The excisionase-family DNA-binding domain from Pseudonocardiaceae presents a binder with a mixed surface. One helix offers greasy side chains, L57, I61, V64 and L65, with the acidic E58 set among them. Beside it lie two loops, one carrying R26 and L27, the other C70, L71 and D72, where exposed backbone invites hydrogen bonds. A binder must cover the greasy patch, satisfy E58 and fit the loops, all at once. The binder here is a nanobody, a single antibody domain that reaches its target through three loops, CDR1, CDR2 and CDR3. Structures and outcomes alike are computed: a structure prediction model's interface score, not a laboratory assay, ranks each variant.

Target sequence: MTSAGAGPDRPAPVFYNVAEAADLLRLDQSTLYRHLRSGRFPAVKIGGRYVVPRVVLERLITDVLAVGTCLDIADWAERSGFAGGAA

Starting nanobody: EVQLVESGGGLVQPGGSLRLSCAASGFTSDFSFMAWFRQAPGKEREGVSGISSSGSNKYYADSVKGRFTISSDNAKNTVYLQMNSLRPEDTAVYYCARIGLSLSSSGSARLLAYWGKGTLVTVSS

Predicted complex (target, then binder):
Amino acid sequence: MTSAGAGPDRPAPVFYNVAEAADLLRLDQSTLYRHLRSGRFPAVKIGGRYVVPRVVLERLITDVLAVGTCLDIADWAERSGFAGGAA
Amino acid sequence: EVQLVESGGGLVQPGGSLRLSCAASGFTSDFSFMAWFRQAPGKEREGVSGISSSGSNKYYADSVKGRFTISSDNAKNTVYLQMNSLRPEDTAVYYCARIGLSLSSSGSARLLAYWGKGTLVTVSS
């Protein structure tokens, strides 16, 4: 193994945990938790823990690119059917 | 540090083809969205095409749809833009970009872009 366990063939995760999602969003974890708890960020709650689906992040990027400026995440989640988050 | 290396630009006759490549390095995760932009003299930079790292989301500007094809080789961290049926109006500097997100504490999401240096495509007889 030539790297520290990482390689180009590693499957992309289906879900990101909060630490991973916060890093991808350039946001500290406590702020992301605040969005998750308030229902303002799309996520799935599994066993009492929040995870962020990869497909949510990919769609978000696509939609921000199409708009060309910025998006309010709560409004976007409502329009996209992701509103309400965890069950 | 993030680096993007574009190649494949050049001079081509109308109706010809070119294949642009963009090799990316220095990224710490395999989550990414790669895009091509172009800027013609005297015009604003415009989006041409984009692809998610999973390959499941692709974007094409209306002006290139059906003529240009974006693809990726994730093993090489490289995206390609196959440009067919080139026209003089396709003449521009083409920029590769890696697209990320930033989410503010107030909930505003906006793009972060890491730009390449660009590669010139000239379509003329």

Residues are numbered sequentially along each chain. In the starting model, the nanobody's F31 and F33 (CDR1) met the target's helix, S54, S56 and N57 (CDR2) hydrogen-bonded to E58, and a long CDR3 ran from I99 to L111 across the greasy patch and both loops. Each variant was built on the baseline, the best design so far.

The first variant carried N57F in CDR2. The binder's N57 had hydrogen-bonded to the target's E58, and phenylalanine cannot do that through its side chain. The score hardly moved, so the baseline kept N57. In the new model F57 lay against Y16, R54, L57, E58 and I61, and the whole pose shifted. The broad aromatic contact probably made up for the lost hydrogen bond.

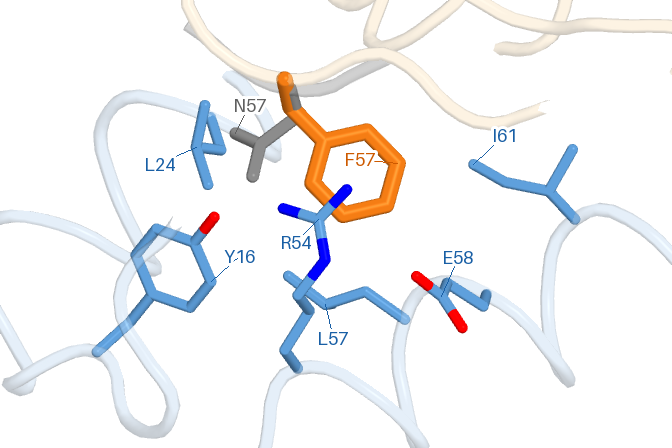
Close-up of N57F, with the old side chain in gray, the new one in orange and the target's Y16, L24, R54, L57, E58 and I61 in blue, the old binder being laid onto the new pose. Here and below, any dashes link polar atoms that lie close in one sampled model; the discussion ignores those that don't recur across predictions.

Next came F33Y in CDR1. F33 had rested against the target's I61 and L65, and tyrosine adds a hydroxyl to much the same ring. This variant was predicted to bind better, and Y33 entered the baseline. It kept both greasy contacts and gained a hydrogen bond to T62. The likely reason is that the ring stayed buried while its new polar end found a partner.

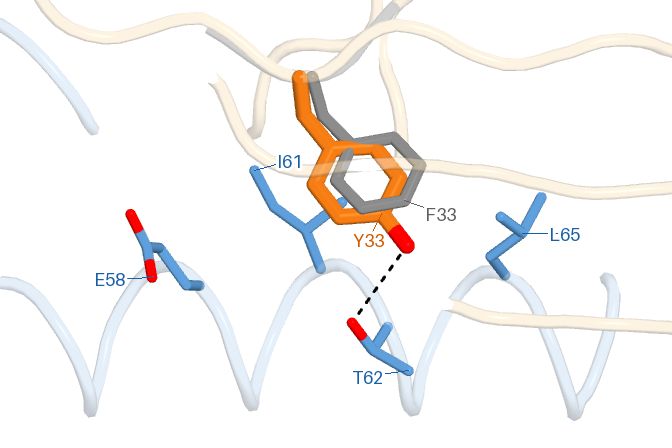
Close-up of F33Y with the target's E58, I61, T62 and L65.

Two substitutions in CDR3 were then made together, S106P and S108Y. S106 had only brushed the target's H35 and D72, and S108 had grazed C70 and L71. The pair ranked far lower than the baseline, which stayed unchanged. The model offered no trustworthy placement for either new side chain. Proline stiffens a backbone and tyrosine adds bulk, so either could have upset the loop; the pair alone cannot say which.

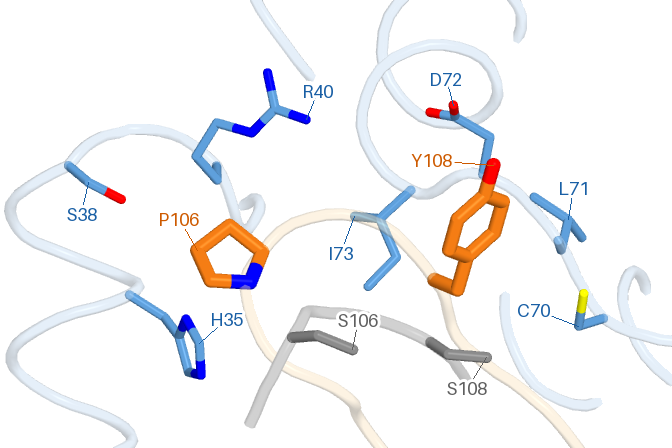
Close-up of S106P and S108Y with the target's H35, S38, R40, C70, L71, D72 and I73.

Another CDR3 pair followed, L103Y with S106D. L103 was deeply engaged: its backbone hydrogen-bonded with that of the target's L25, and its side chain sat among L25, L27, F41 and I73. S106 still made only light contact with H35 and D72. The modelled interaction got weaker, and both changes were dropped. Neither new residue was placed with confidence. Tyrosine is bulkier and more polar than leucine, and aspartate brings a negative charge near D72, but the two effects cannot be separated here.

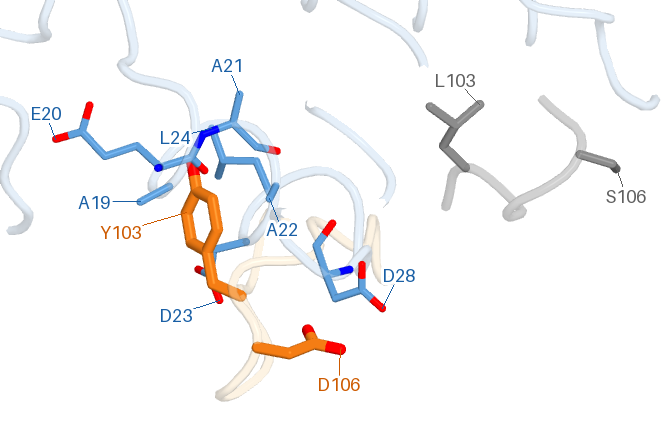
Close-up of L103Y and S106D, the variant laid onto the earlier design's pose, with the target's A19, E20, A21, A22, D23, L24 and D28.

At the other end of the interface, F31I changed a CDR1 residue that touched six target residues: Y16, L24, R54, L57, E58 and I61. By the score this variant was inferior, and F31 was retained. The model had no firm position for I31. Isoleucine is greasy too, but it is smaller and has no aromatic ring, so it probably could not cover so wide a patch.

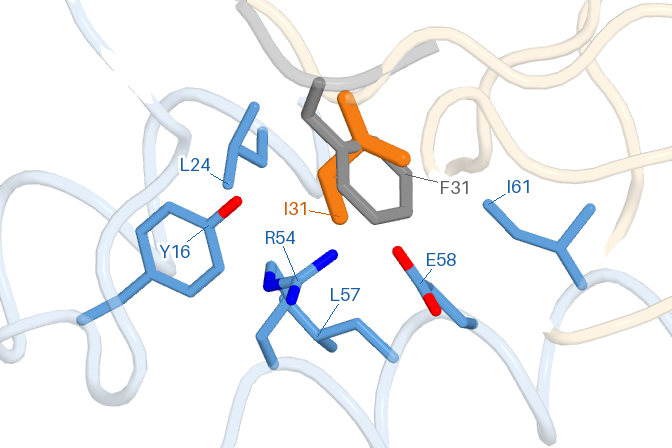
Close-up of F31I with the target's Y16, L24, R54, L57, E58 and I61.

The following variant, S104L, put a large greasy side chain in place of a small polar one in CDR3. S104 had made slight contact with the target's L27 and H35. The predicted effect was strongly negative, and the serine stayed. L104 had no reliable position in the model. So light a set of contacts does not explain so large a loss; perhaps the loop had no room for the added bulk.

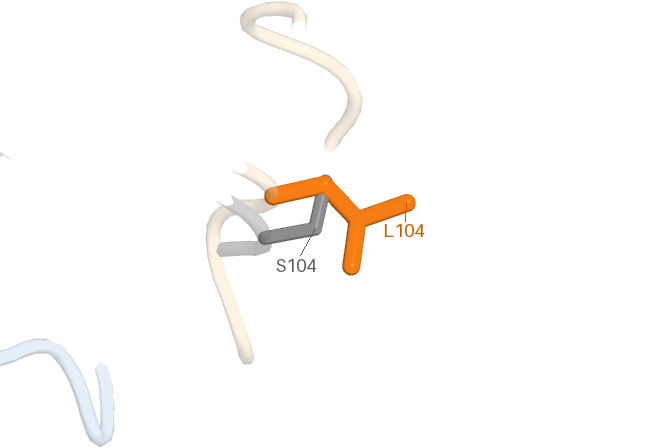
Close-up of S104L, with no target residue close enough to be drawn.

Two positions earlier, S102L made the same exchange of serine for leucine. S102 had lightly touched the target's L25 and R26. This time the variant ranked level with the baseline, which was not altered. L102 still grazed L25 but no longer reached R26. A side chain with so little contact before and after would be expected to matter little.

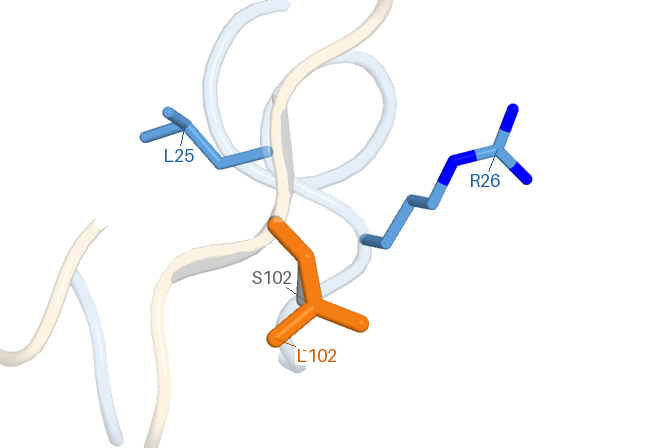
Close-up of S102L with the target's L25 and R26.

L111M, near the end of CDR3, exchanged one greasy side chain for a more flexible one. L111 had nestled against the target's I61, V64 and L65. The prediction showed no real difference, and L111 was kept. M111 touched V64 and L65 only lightly and lost I61, while the binder's L101 picked up a contact with V64. That gain may have offset the looser fit.

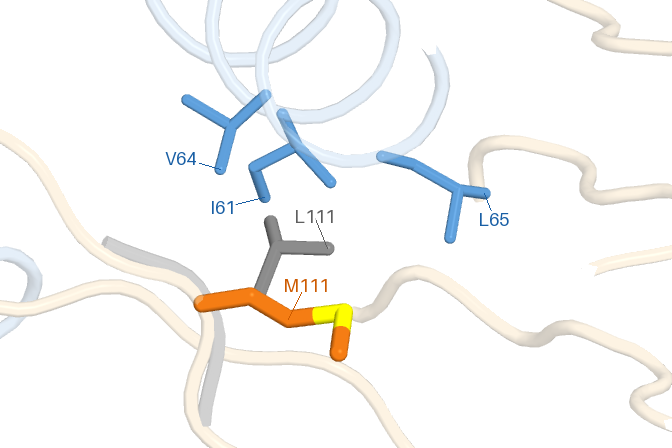
Close-up of L111M with the target's I61, V64 and L65.

G107T tested a glycine whose backbone hydrogen-bonded with the backbone of the target's I73. Threonine adds a branched side chain where there had been none. The variant was predicted to bind far worse, so G107 remained. No dependable pose emerged for T107. Glycine allows backbone shapes that a branched residue resists, and that freedom may be what this hydrogen bond needs.

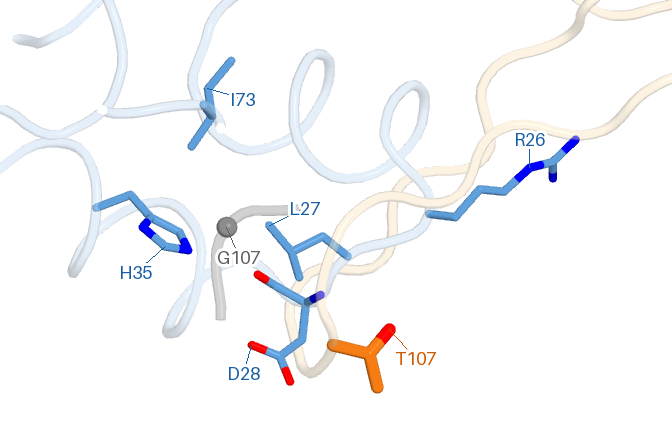
Close-up of G107T, the variant laid onto the earlier design's pose, with the target's R26, L27, D28, H35 and I73.

S108R returned to a position already changed once, alongside proline. S108 still did no more than skim C70 and L71. The score stayed about where it was, and the substitution was not carried forward. R108 touched D72 as well, an opposite charge, though only lightly, and L111 lost its contact with I61. Since a long side chain was tolerated here, bulk at 108 looks a less likely culprit in the earlier pair than the proline, though tyrosine was never tried alone.

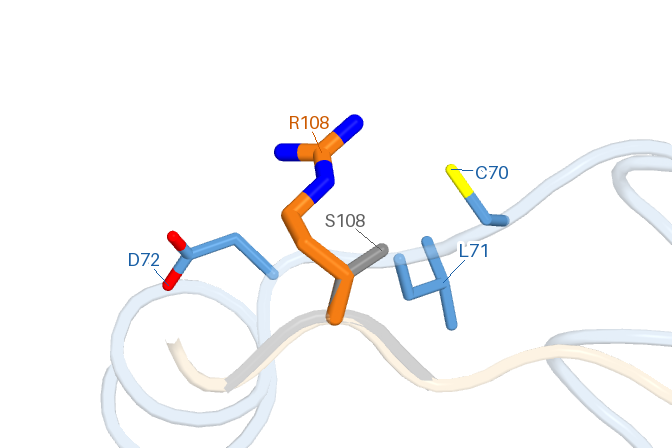
Close-up of S108R with the target's C70, L71 and D72.

L103F and G107A were then combined. Both residues hydrogen-bonded through their backbones, L103 with L25 and G107 with I73, and L103 also filled the space among L25, L27, F41 and I73. The pair ranked far below the baseline, which did not change. Neither residue could be placed with confidence. Phenylalanine may be too large for the leucine's site, and even alanine's single methyl group may restrict the glycine's backbone, but the two cannot be told apart.

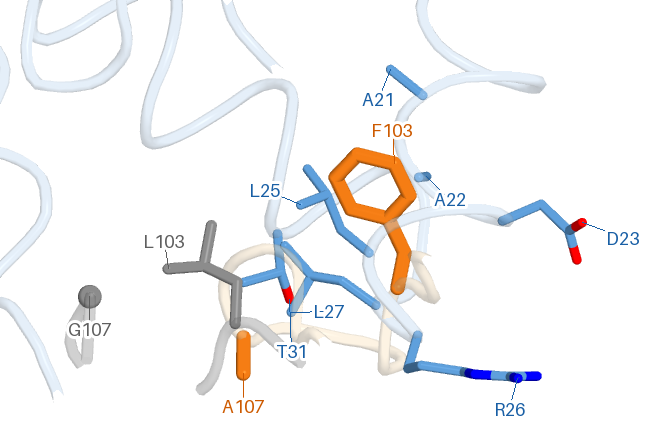
Close-up of L103F and G107A, the variant laid onto the earlier design's pose, with the target's A21, A22, D23, L25, R26, L27 and T31.

A109G removed just one methyl group. A109 had pressed that methyl against the target's L60, while its backbone hydrogen-bonded with that of L71. The modelled interaction became much weaker, and the alanine was kept. The model no longer gave the residue a credible position. Glycine both loses the small greasy contact and loosens the backbone, and either could disturb the hydrogen bond.

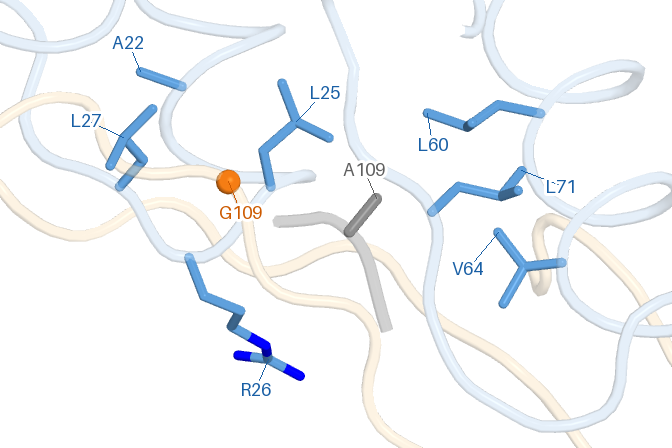
Close-up of A109G, the variant laid onto the earlier design's pose, with the target's A22, L25, R26, L27, L60, V64 and L71.

I99L, at the start of CDR3, swapped two side chains of equal size and different shape. I99 had touched only I61 on the target. The variant was far superior by the score, and L99 joined Y33 in the baseline. The leucine reached both I61 and L65. Elsewhere, Y33 gained contact with T62, and S56 again hydrogen-bonded to E58. Leucine's different branching probably suited the greasy patch better, though those distant gains may have contributed.

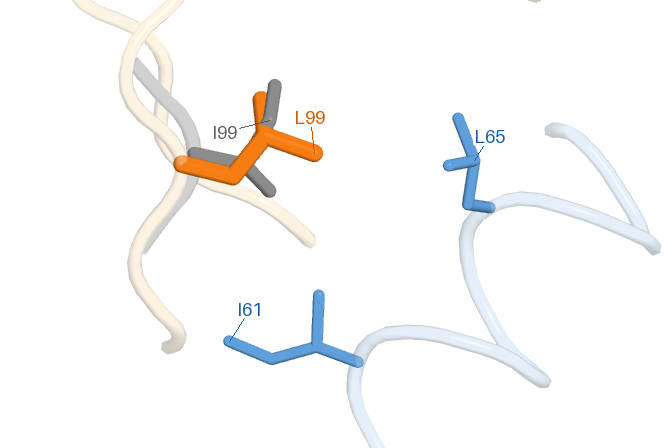
Close-up of I99L with the target's I61 and L65.

On this new baseline, S102D placed a negative charge where serine now lay against the target's R26. An attraction between opposite charges might be expected, yet the variant ranked far lower and S102 was retained. D102 made only slight contact with L25 and R26. A109 gained I73, but S56 lost its hydrogen bond to E58, N57 its contact with E58, and L111 its contact with I61. Those losses fit the poorer result without showing how the aspartate caused them.

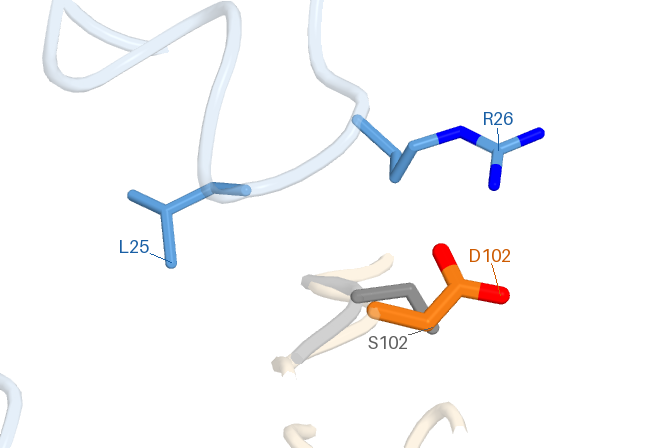
Close-up of S102D with the target's L25 and R26.

Y33P then altered the CDR1 tyrosine that touched I61 and T62 and hydrogen-bonded to T62. The predicted effect was heavily negative, so Y33 stayed. P33 had no pose worth trusting. Proline has neither the aromatic ring nor the hydroxyl, and it also stiffens the loop, so several useful features probably went at once.

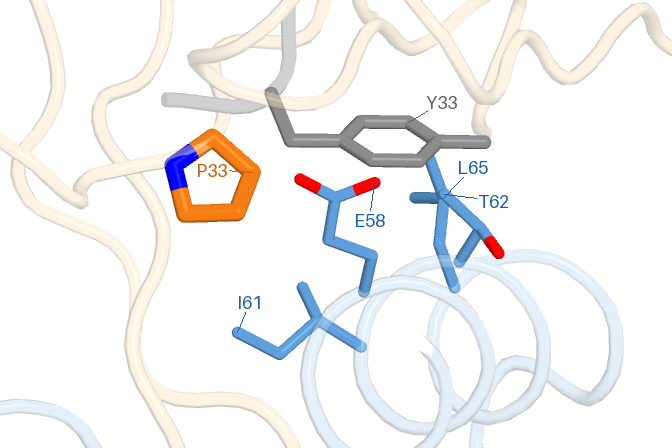
Close-up of Y33P with the target's E58, I61, T62 and L65.

N57I revisited the CDR2 asparagine, which now lay against E58. The variant was predicted to bind far worse, and N57 was kept. I57 was not confidently placed. Lost polarity cannot be the whole story, because phenylalanine at this position had held level, albeit on an earlier baseline. Isoleucine may fail because it offers neither asparagine's polar group nor phenylalanine's broad ring.

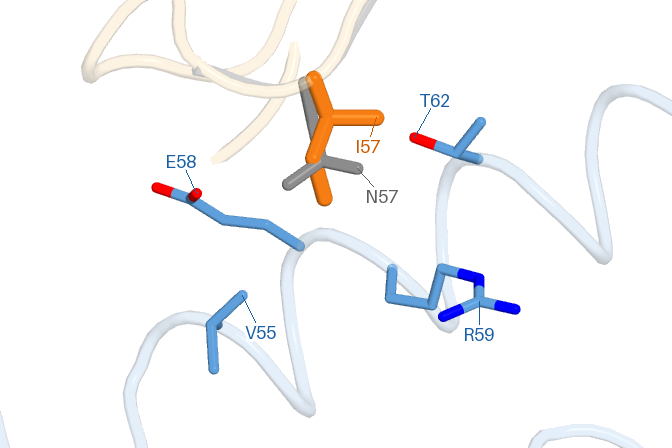
Close-up of N57I, the variant laid onto the earlier design's pose, with the target's V55, E58, R59 and T62.

F31E and S102D were made together. F31 still covered Y16, L24, R54, L57, E58 and I61, while S102 lay against R26. The double variant was much inferior, and neither change was kept. Both new side chains lacked a reliable pose. Glutamate would replace a greasy ring with a negative charge close to E58, a poor match, but S102D alone had already ranked far lower, so the share due to F31E is unknown.

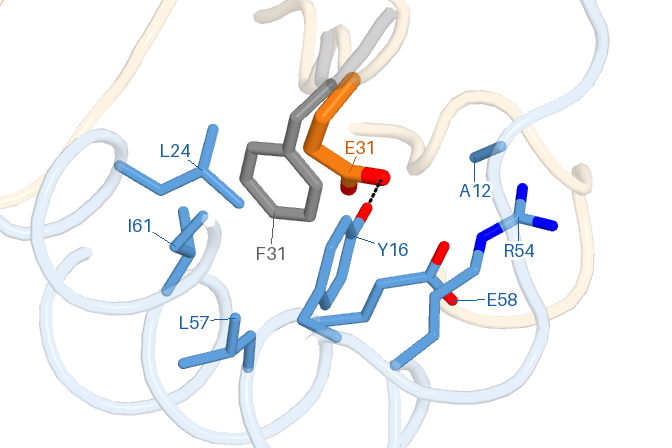
Close-up of F31E and S102D with the target's A12, Y16, L24, R54, L57, E58 and I61.

L103V came paired with S108R. L103 had its backbone hydrogen bond with L25 and its side chain among L25, L27, F41 and I73; S108 merely skimmed C70 and L71. The pair ranked higher than the baseline, and both substitutions were adopted. V103 kept the hydrogen bond and every side-chain contact except F41. R108 also grazed D72, and A109 gained contact with I73. The smaller valine may fit this site more easily. S108R alone had changed little on an earlier baseline, which points towards the valine without proving its role.

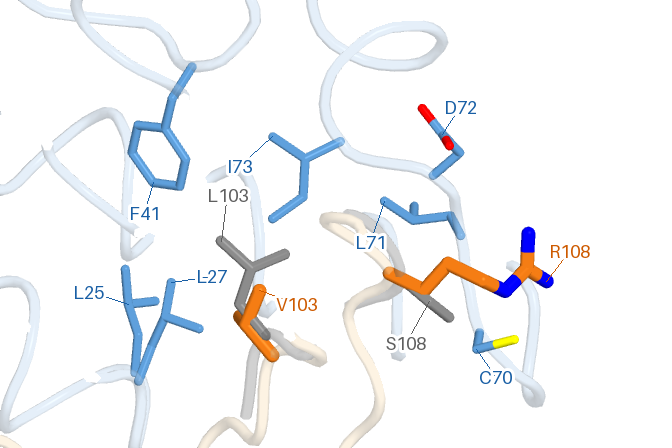
Close-up of L103V and S108R with the target's L25, L27, F41, C70, L71, D72 and I73.

The best design overall therefore carried F33Y, I99L, L103V and S108R, and was predicted to bind far better than the starting nanobody.

Final nanobody: EVQLVESGGGLVQPGGSLRLSCAASGFTSDFSYMAWFRQAPGKEREGVSGISSSGSNKYYADSVKGRFTISSDNAKNTVYLQMNSLRPEDTAVYYCARLGLSVSSSGRARLLAYWGKGTLVTVSS

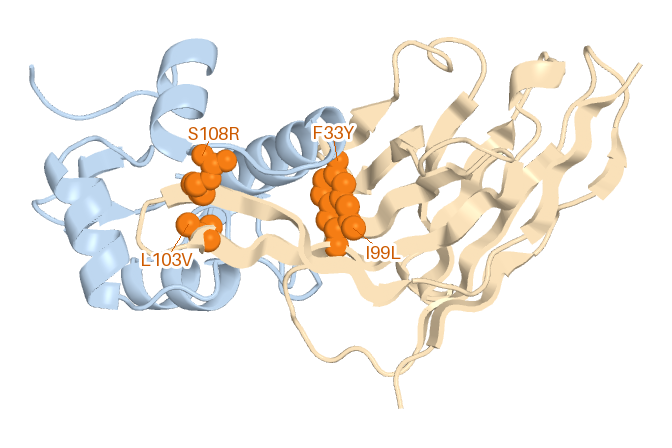
The whole final complex, with the target in pale blue, the binder in pale orange and the side chains that differ from the start shown as orange spheres.

Taken together, the predictions favor a binder that meets this target's helix with greasy and aromatic side chains and its loops with a well-shaped backbone. At 31 they favor phenylalanine, which spans Y16 to I61; isoleucine did worse. At 33 they favor tyrosine, whose ring covers I61 while its hydroxyl reaches T62. Leucine suits 99, where it touches I61 and L65, and leucine or methionine serves at 111. E58 is best met by small polar residues in CDR2, such as S52 and S54; at 57 asparagine or phenylalanine scored alike, but isoleucine did not.

In CDR3, the backbones of 103, 105, 107 and 109 hydrogen-bond with the target's loops, and residues that might disturb this run are a risk. Position 103 seems to want a compact greasy side chain, with valine the best seen, although every change there came with another. Glycine at 107 and alanine at 109 are best left alone, as is serine at 104. Serine or leucine is tolerated at 102, but aspartate is not, despite the nearby R26. Arginine is acceptable at 108. Proline is best avoided at 33 and is suspect at 106, where it was tried only in a pair.